# Nanobody mutations at the surface of an 8-oxo-dGTP diphosphatase

The target was 8-oxo-dGTP diphosphatase from Imperialibacter: MLSVVCAIIISGSKILVTKRPAHKKEGLKWEFPGGKVEPGETEQEALTREIREELSIEVSPTEKIGTVSIEVPRIDLTAWNCRWISGDVHLTEHLAFDWVDFNNMEALELSRADVLLIPQIKSYIEDFVS

The starting nanobody, numbered sequentially along the chain: QVQLQESGGGLVQPGGSLRLSCAASGSIGRIYKMGWYRQTPGNQRELVATIRNNGRIKYADSLKGRFTISRENAENTVYLQMNSLKPEDTAIYYCKYIILLENGGLVPYWGQGTQVTVSS

Here is the predicted structure of the unmutated complex.
């Protein structure tokens, strides 16, 4: 079982998404940026590290949004609201980034596990901003 | 940084009333929304009530007419008046503020929680 975390970075009604490299599994699909939790790390530590490595920005995870699981291979993906503290986005591995309205996430070709998060993210953001 | 402190919880008999308050201190800035949530063991936190900076108020449907949220902007304080309390209202009550940063970001802060117990 893999524990994976992803960052939900919110600006107005929009969420930051990143596009996977073509050569990776589910390449060219969009995803919420993040990565695996390493031994000895908390989810928040892993997320701060992954976002720094992938986007060159500093974030602070503020609260957990929700978790989804897929079974083959077994992966638990947990989304966190992350506050942007500092820095400018400079991608190190992803092909692109974009800001997408949370109401339009279904139109985006997201990776399989990220698609499962959409209902929880929409509900969270609706509560958060309304 | 923002610190939230709840008060007003405690033990009350059925039919009684409690008033919860939540004061914010620190580098508060602009408050976007304030609210109350509650949690029983083994369950997710559930909405009780929220109040927006524009005055919009929202209540959980199950609590209609018994609970009233209000705010004191000068003191950065939100209140929850709970009337006609029932044993099923027993929970930890959390306040939550959402702060609007100068860069436009919204940041949630949670209080530590205050226990409300309605004894039969």
């Amino acid at each position: 079982m893999l524990s994976v975390v992803c960052a939900i970075i919110i600006s107005g009604s929009k969420i930051l998404v990143t596009k996977r490299p073509a050569h990776k599994k589910e390449g060219l699909k969009w995803e919420f940026p993040g990565g695996k939790v390493e031994p000895g790390e908390t989810e928040q530590e892993a997320l701060t590290r992954e976002i720094r490595e992938e986007l060159s920005i500093e974030v602070s995870p503020t609260e957990k949004i929700g978790t989804v699981s897929i079974e083959v291979p077994r992966i638990d993906l947990t989304a966190w609201n992350c506050r942007w503290i500092s820095g400018d986005v400079h991608l190190t591995e992803h092909l692109a980034f974009d800001w997408v309205d949370f109401n339009n996430m279904e139109a985006l070709e997201l990776s399989r596990a990220d698609v499962l998060l959409i209902p929880q993210i929409k509900s969270y953001i609706e509560d958060f901003v309304s | 940084q923002v610190q939230l402190q709840e008060s007003g919880g405690g033990l009350v008999q059925p039919g009684g009333s409690l008033r919860l308050s939540c004061a914010a201190s620190g580098s508060i800035g602009r408050i976007y929304k304030m609210g109350w949530y509650r949690q029983t063991p083994g369950n997710q936190r559930e909405l009780v009530a929220t109040i927006r900076n524009n005055g919009r108020i929202k209540y959980a449907d199950s609590l209609k007419g018994r609970f009233t949220i209000s705010r004191e902007n000068a003191e950065n304080t939100v209140y929850l008046q709970m009337n006609s309390l029932k044993p099923e209202d027993t929970a930890i009550y959390y306040c939550k503020y959402i702060i609007l940063l100068e860069n436009g970001g919204l940041v949630p802060y949670w209080g530590q929680g205050t226990q409300v117990t309605v004894s039969s």

None of these nanobodies was made or assayed, so all structures and outcomes are predictions.

## CDR1, CDR2 and the CDR3 tip

The first candidate was R30S+Y32H. In the nanobody's CDR1, Arg30 had no lasting contact, while Tyr32 lay against target Val129 and hydrogen-bonded to its backbone. The pair was predicted to be tolerated, with no real gain, and was not kept. His32 only grazed target Val129 and Ser130, suggesting that the tyrosine's contacts contributed little.

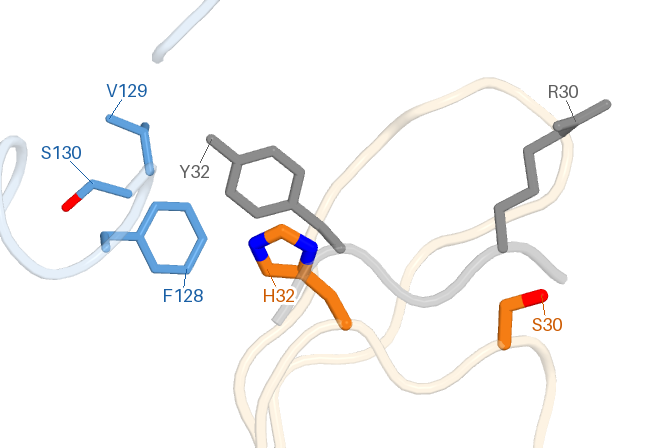
R30S+Y32H near target Phe128, Val129 and Ser130, with old side chains gray, new ones orange and target residues blue. In every panel, a dashed line is a polar contact in that particular model; a bond that most other predictions lack is treated as absent in the text.

N53S+N54D+G105N changed two CDR2 residues and a CDR3 glycine, none in regular contact with the target. Predicted affinity increased greatly, making this the running best. Ser53 and Asp54 stayed unengaged, but Asn105 rested on target Trp84 and hydrogen-bonded to the Ile10 and Trp84 backbones. Its neighbors Asn103, Gly104 and Leu106 gained hydrogen bonds to target Trp84, Ser11 and Ile10, respectively. An amide can both donate and accept such bonds, so Asn105 probably anchored the loop to exposed backbone, although it was never introduced alone.

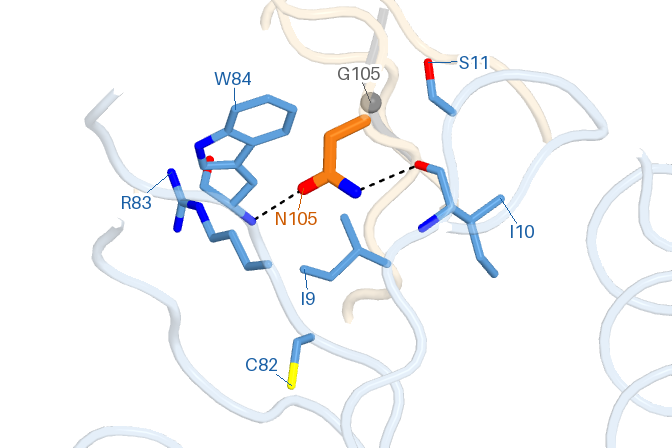
G105N beside target Ile10, Ser11 and Trp84.

Next came Y32G+L106F. Tyr32 still held target Val129, while Leu106 paired backbones with target Ile10 and nestled against Ile10, Gly12 and Phe128. The candidate ranked far lower than the running best. No reliable binding arrangement emerged, so contacts could not explain the drop.

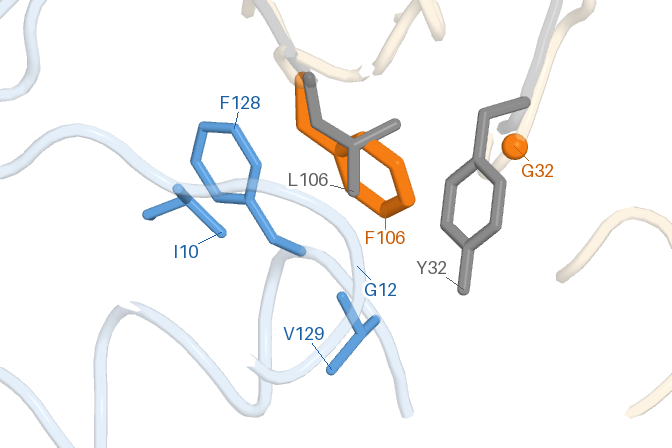
Y32G+L106F with target Ile10, Gly12, Phe128 and Val129.

## Around target Phe128

Y32H+I98V replaced the tyrosine on target Val129 and shortened Ile98, which leaned on target Phe128. This was computed to be unfavorable. His32 kept the backbone hydrogen bond but not the packing, and Val98 still reached the target's ring. Since histidine had been tolerated earlier, the smaller side chain at 98 was the likelier cause.

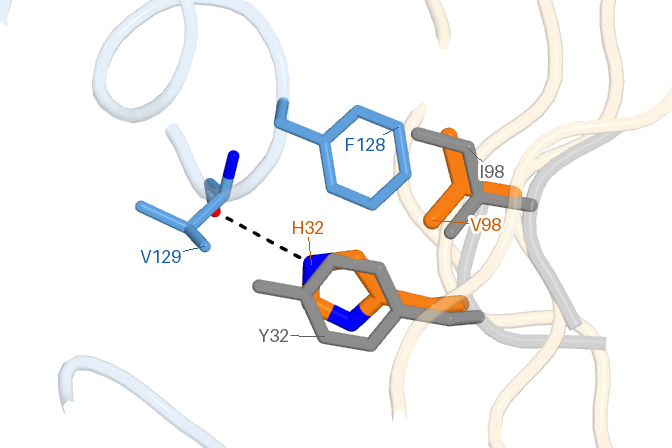
Y32H+I98V next to target Phe128 and Val129.

I98N+L100T put polar residues in place of that same CDR3 isoleucine on target Phe128 and of Leu100, which had no stable partner. Predicted affinity increased, and both mutations joined the running best. Asn98 still lay against target Phe128 and now hydrogen-bonded to its backbone, while Thr100 stayed free. Elsewhere, Lys33 gained a salt bridge to target Asp127, and Gly104 and Leu106 bonded to target Gly12 and Asn81, although Tyr32, Lys33 and Asn103 lost hydrogen bonds. Asn98 plausibly helped by satisfying backbone left exposed at the end of the target's helix.

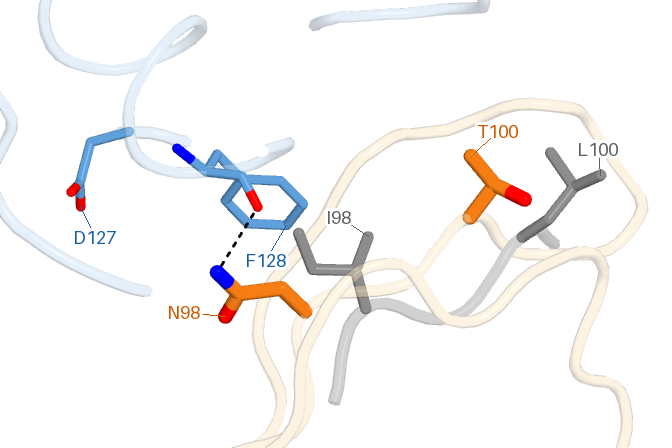
I98N+L100T near target Asp127 and Phe128.

## CDR3 along the target's strands

N98V+I99V+N105L removed the amides bonded to the target backbone at Phe128, Ile10 and Trp84, and trimmed Ile99, which only brushed target Phe128. The combination was predicted to be severely damaging. It gave no dependable pose. Valine and leucine side chains cannot hydrogen-bond, which offers a possible but unconfirmed explanation.

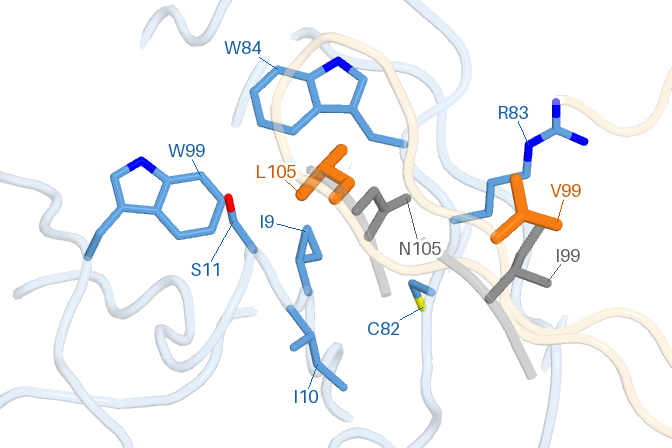
N105L and I99V with target Ile10, Cys82, Arg83 and Trp84.

In N103D+P108S+Y109Q, the original Asn103 only skimmed target Ser11 and Trp84. Pro108 sat against target Thr62, Glu63 and Phe128, with its backbone bonded to Arg83, and Tyr109 both lay on and hydrogen-bonded to that arginine. Predicted affinity decreased sharply. Asp103 remained peripheral, Gln109 kept only the hydrogen bond, and Ser108 bonded to target Thr62, Glu63, Asn81 and Tyr124. These polar contacts may not have repaid the loss of proline's rigidity and of packing against target Phe128 and Arg83.

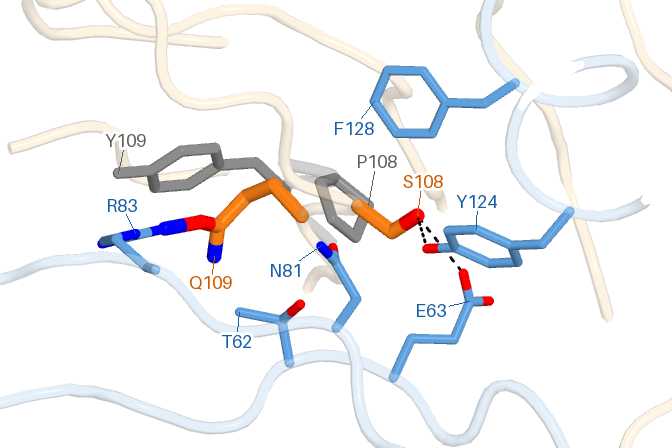
P108S and Y109Q among target Thr62, Glu63, Arg83, Tyr124 and Phe128.

G104P+N105Q altered the loop tip, where Gly104 paired backbones with target Gly12 and Asn105 bridged target Ile10 and Trp84. It ranked lower. Pro104 preserved the pairing, but Gln105 lost the link to target Ile10, and Pro108 and Tyr109 lost their hydrogen bonds to target Arg83. Glutamine's extra length may have misplaced the amide, or proline may have strained the turn.

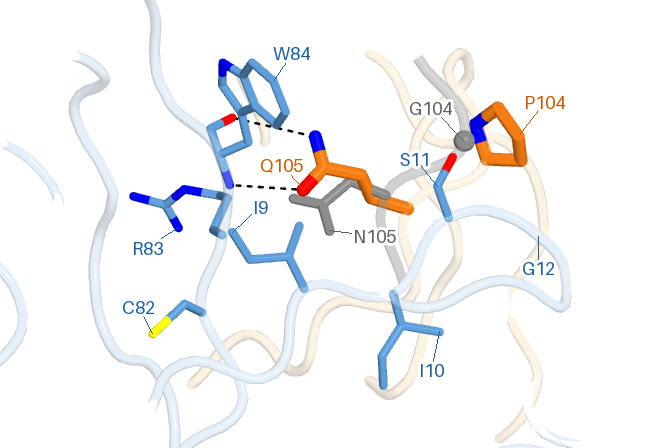
G104P+N105Q beside target Ile10, Gly12 and Trp84.

N105F+V107F placed aromatic rings at the asparagine bonded to target Ile10 and Trp84 and at the valine resting on target Arg83. The result was computed to be highly unfavorable. With no trustworthy pose, lost hydrogen bonding could not be told apart from crowding.

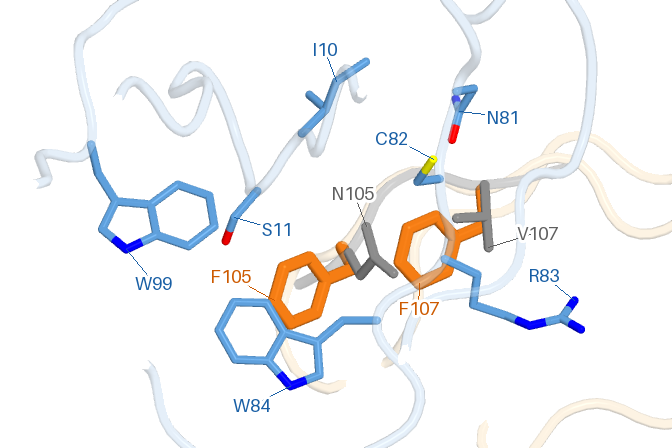
N105F+V107F with target Ile10, Arg83 and Trp84.

## The target's C-terminus and its neighbors

Y32N+N103I exchanged Tyr32, by now only resting on target Val129, and Asn103, at the fringe of target Ser11 and Trp84. Predicted affinity decreased. Both replacements made much the same contacts as before, so the local chemistry offered no explanation. Farther away, Pro108 lost its bond to target Arg83 and Tyr109 its packing there, perhaps reflecting a shift in CDR3.

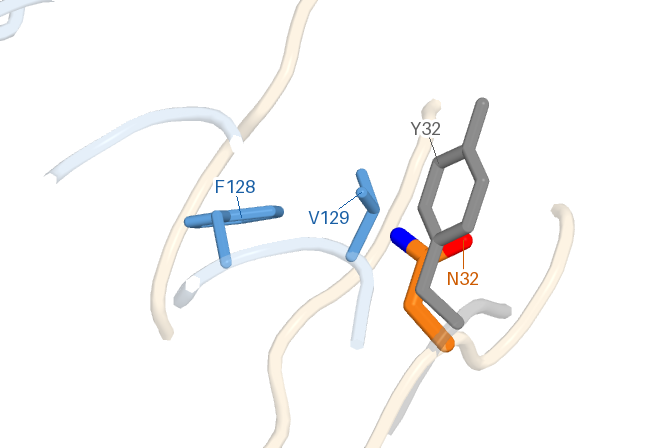
Y32N beside target Phe128 and Val129.

Y32H+N98L changed the tyrosine on target Val129 along with the asparagine bonded to target Phe128. This candidate ranked far lower. His32 made only glancing contact, and Leu98 touched target Phe128 without the hydrogen bond. Other hydrogen bonds appeared, but the Lys33 salt bridge to target Asp127 and the Gly104 pairing with target Gly12 disappeared. Hydrophobic contact at 98 seemed a poor substitute for the amide.

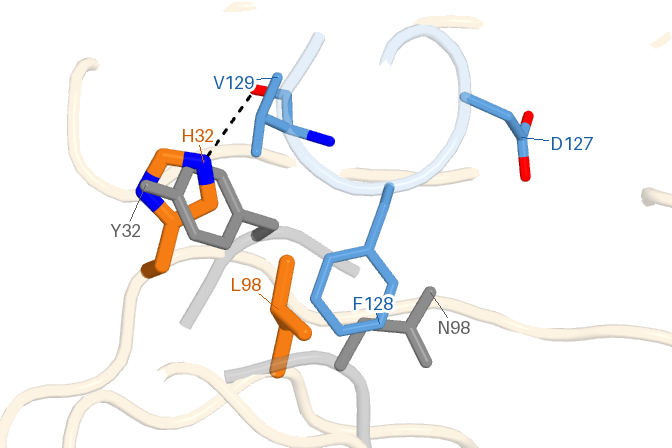
Y32H+N98L near target Asp127, Phe128 and Val129.

N98V+P108M replaced two residues touching target Phe128, with the proline also covering target Thr62 and Glu63. It was predicted to be very damaging. The complex could not be modelled with confidence, though losing a backbone anchor while loosening the loop would be a reasonable explanation.

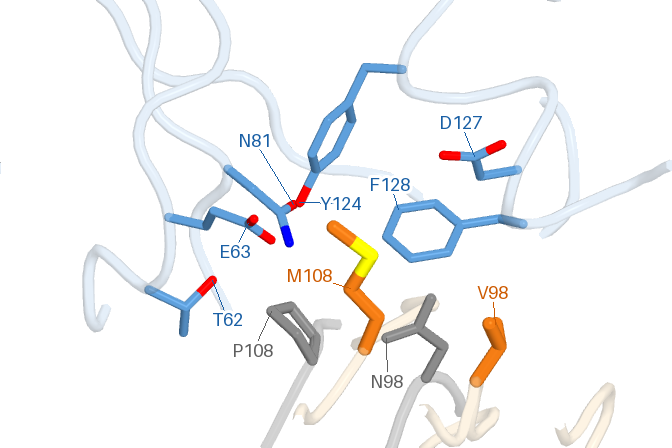
N98V+P108M with target Thr62, Glu63 and Phe128.

R52Y+G104P+L106F changed CDR2's Arg52, which lay against target Ser130, and Gly104 and Leu106, which paired backbones with target Gly12 and Ile10. The leucine also nestled against target Ile10, Phe128 and Val129. Predicted affinity decreased greatly. Tyr52 and Phe106 kept the packing, but both backbone pairings vanished, as did hydrogen bonds from Lys33, Asn105 and Pro108 to target Ser130, Ile10 and Arg83. Pro104 had kept its pairing in an earlier candidate, so the combination may have displaced the loop tip.

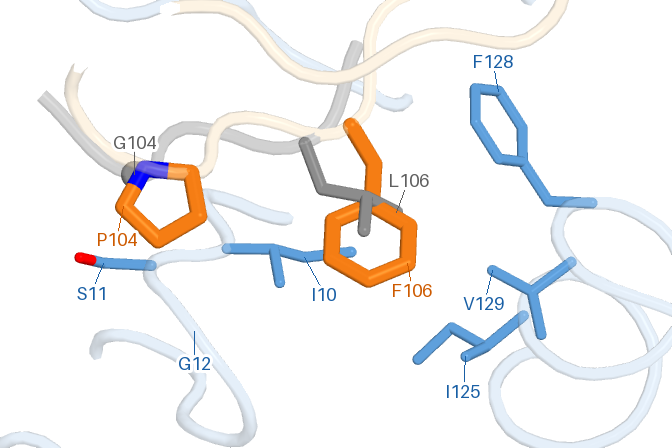
G104P and L106F near target Ile10, Gly12, Phe128 and Val129.

Y32H+N98V returned to the tyrosine against target Val129 and the amide bonded to target Phe128. The pair was computed to be unfavorable. His32 both touched and hydrogen-bonded to target Val129, whereas Val98 offered only packing. As with Leu98, the salt bridge to target Asp127 and the pairing with target Gly12 were lost, again suggesting a cost to removing Asn98.

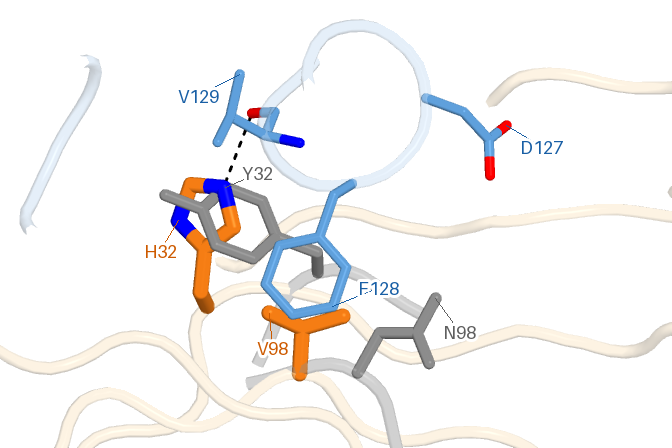
Y32H+N98V beside target Asp127, Phe128 and Val129.

L106W+Y109E replaced the leucine lying on target Ile10, Phe128 and Val129, and the tyrosine on target Arg83. This was predicted to be advantageous and became the running best. Trp106 kept leucine's contacts, including the backbone pairing, reached target Phe102 and Ile125, and hydrogen-bonded to the target's Gly12 backbone. Glu109 formed a salt bridge with target Arg83. Asn103 and Asn105 gained bonds to target Ser11 and Cys82, while Lys33 lost its salt bridge and Pro108 its bond to target Arg83. Unlike phenylalanine, tryptophan combines bulk with a side-chain hydrogen-bond donor, which may have suited this patch, but its share could not be separated from that of the new charge pair.

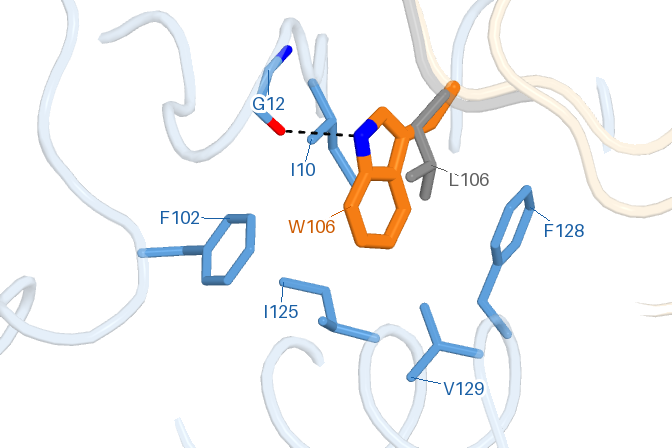
L106W among target Ile10, Gly12, Phe102, Ile125, Phe128 and Val129.

## The interface as a whole

The overall best carried N53S+N54D+I98N+L100T+G105N+L106W+Y109E and ranked far higher than the start, with a confidently predicted interface.

Its sequence: QVQLQESGGGLVQPGGSLRLSCAASGSIGRIYKMGWYRQTPGNQRELVATIRSDGRIKYADSLKGRFTISRENAENTVYLQMNSLKPEDTAIYYCKYNITLENGNWVPEWGQGTQVTVSS

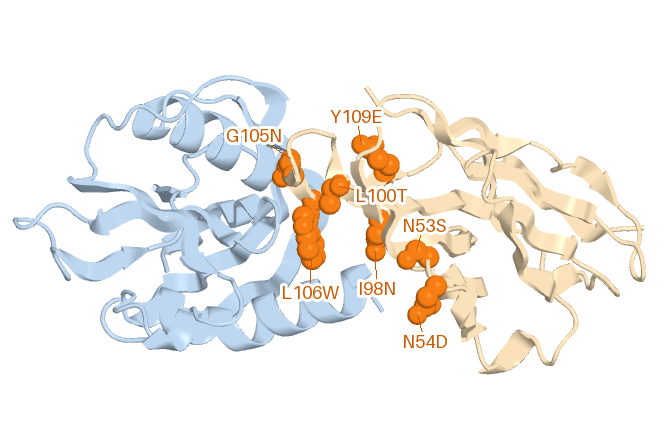
The whole final complex, with the target pale blue, the nanobody pale orange and its mutated side chains as orange spheres.

The predictions favored an interface carried mainly by CDR3, although mutations always came in groups, so single-position preferences remain inferences. Short amides suited exposed target backbone: Asn98 at target Phe128, and Asn105 at target Ile10, Cys82 and Trp84. Tryptophan at 106 suited the hydrophobic patch around target Ile10 and Phe128, together with an acidic side chain at 109 facing target Arg83. The predictions also favored keeping flexible Gly104 at the turn, compact Val107 on target Arg83 and rigid Pro108 against target Thr62, Glu63 and Phe128. Tyr32, Lys33 and Arg52 added contacts at the target's C-terminus, and Lys96 a salt bridge to target Glu63.

The combinations to avoid, by these predictions, were those with hydrophobic residues at 98 or 105, a longer amide at 105, proline at 104, phenylalanine at 106 or 107, or a replacement for Pro108.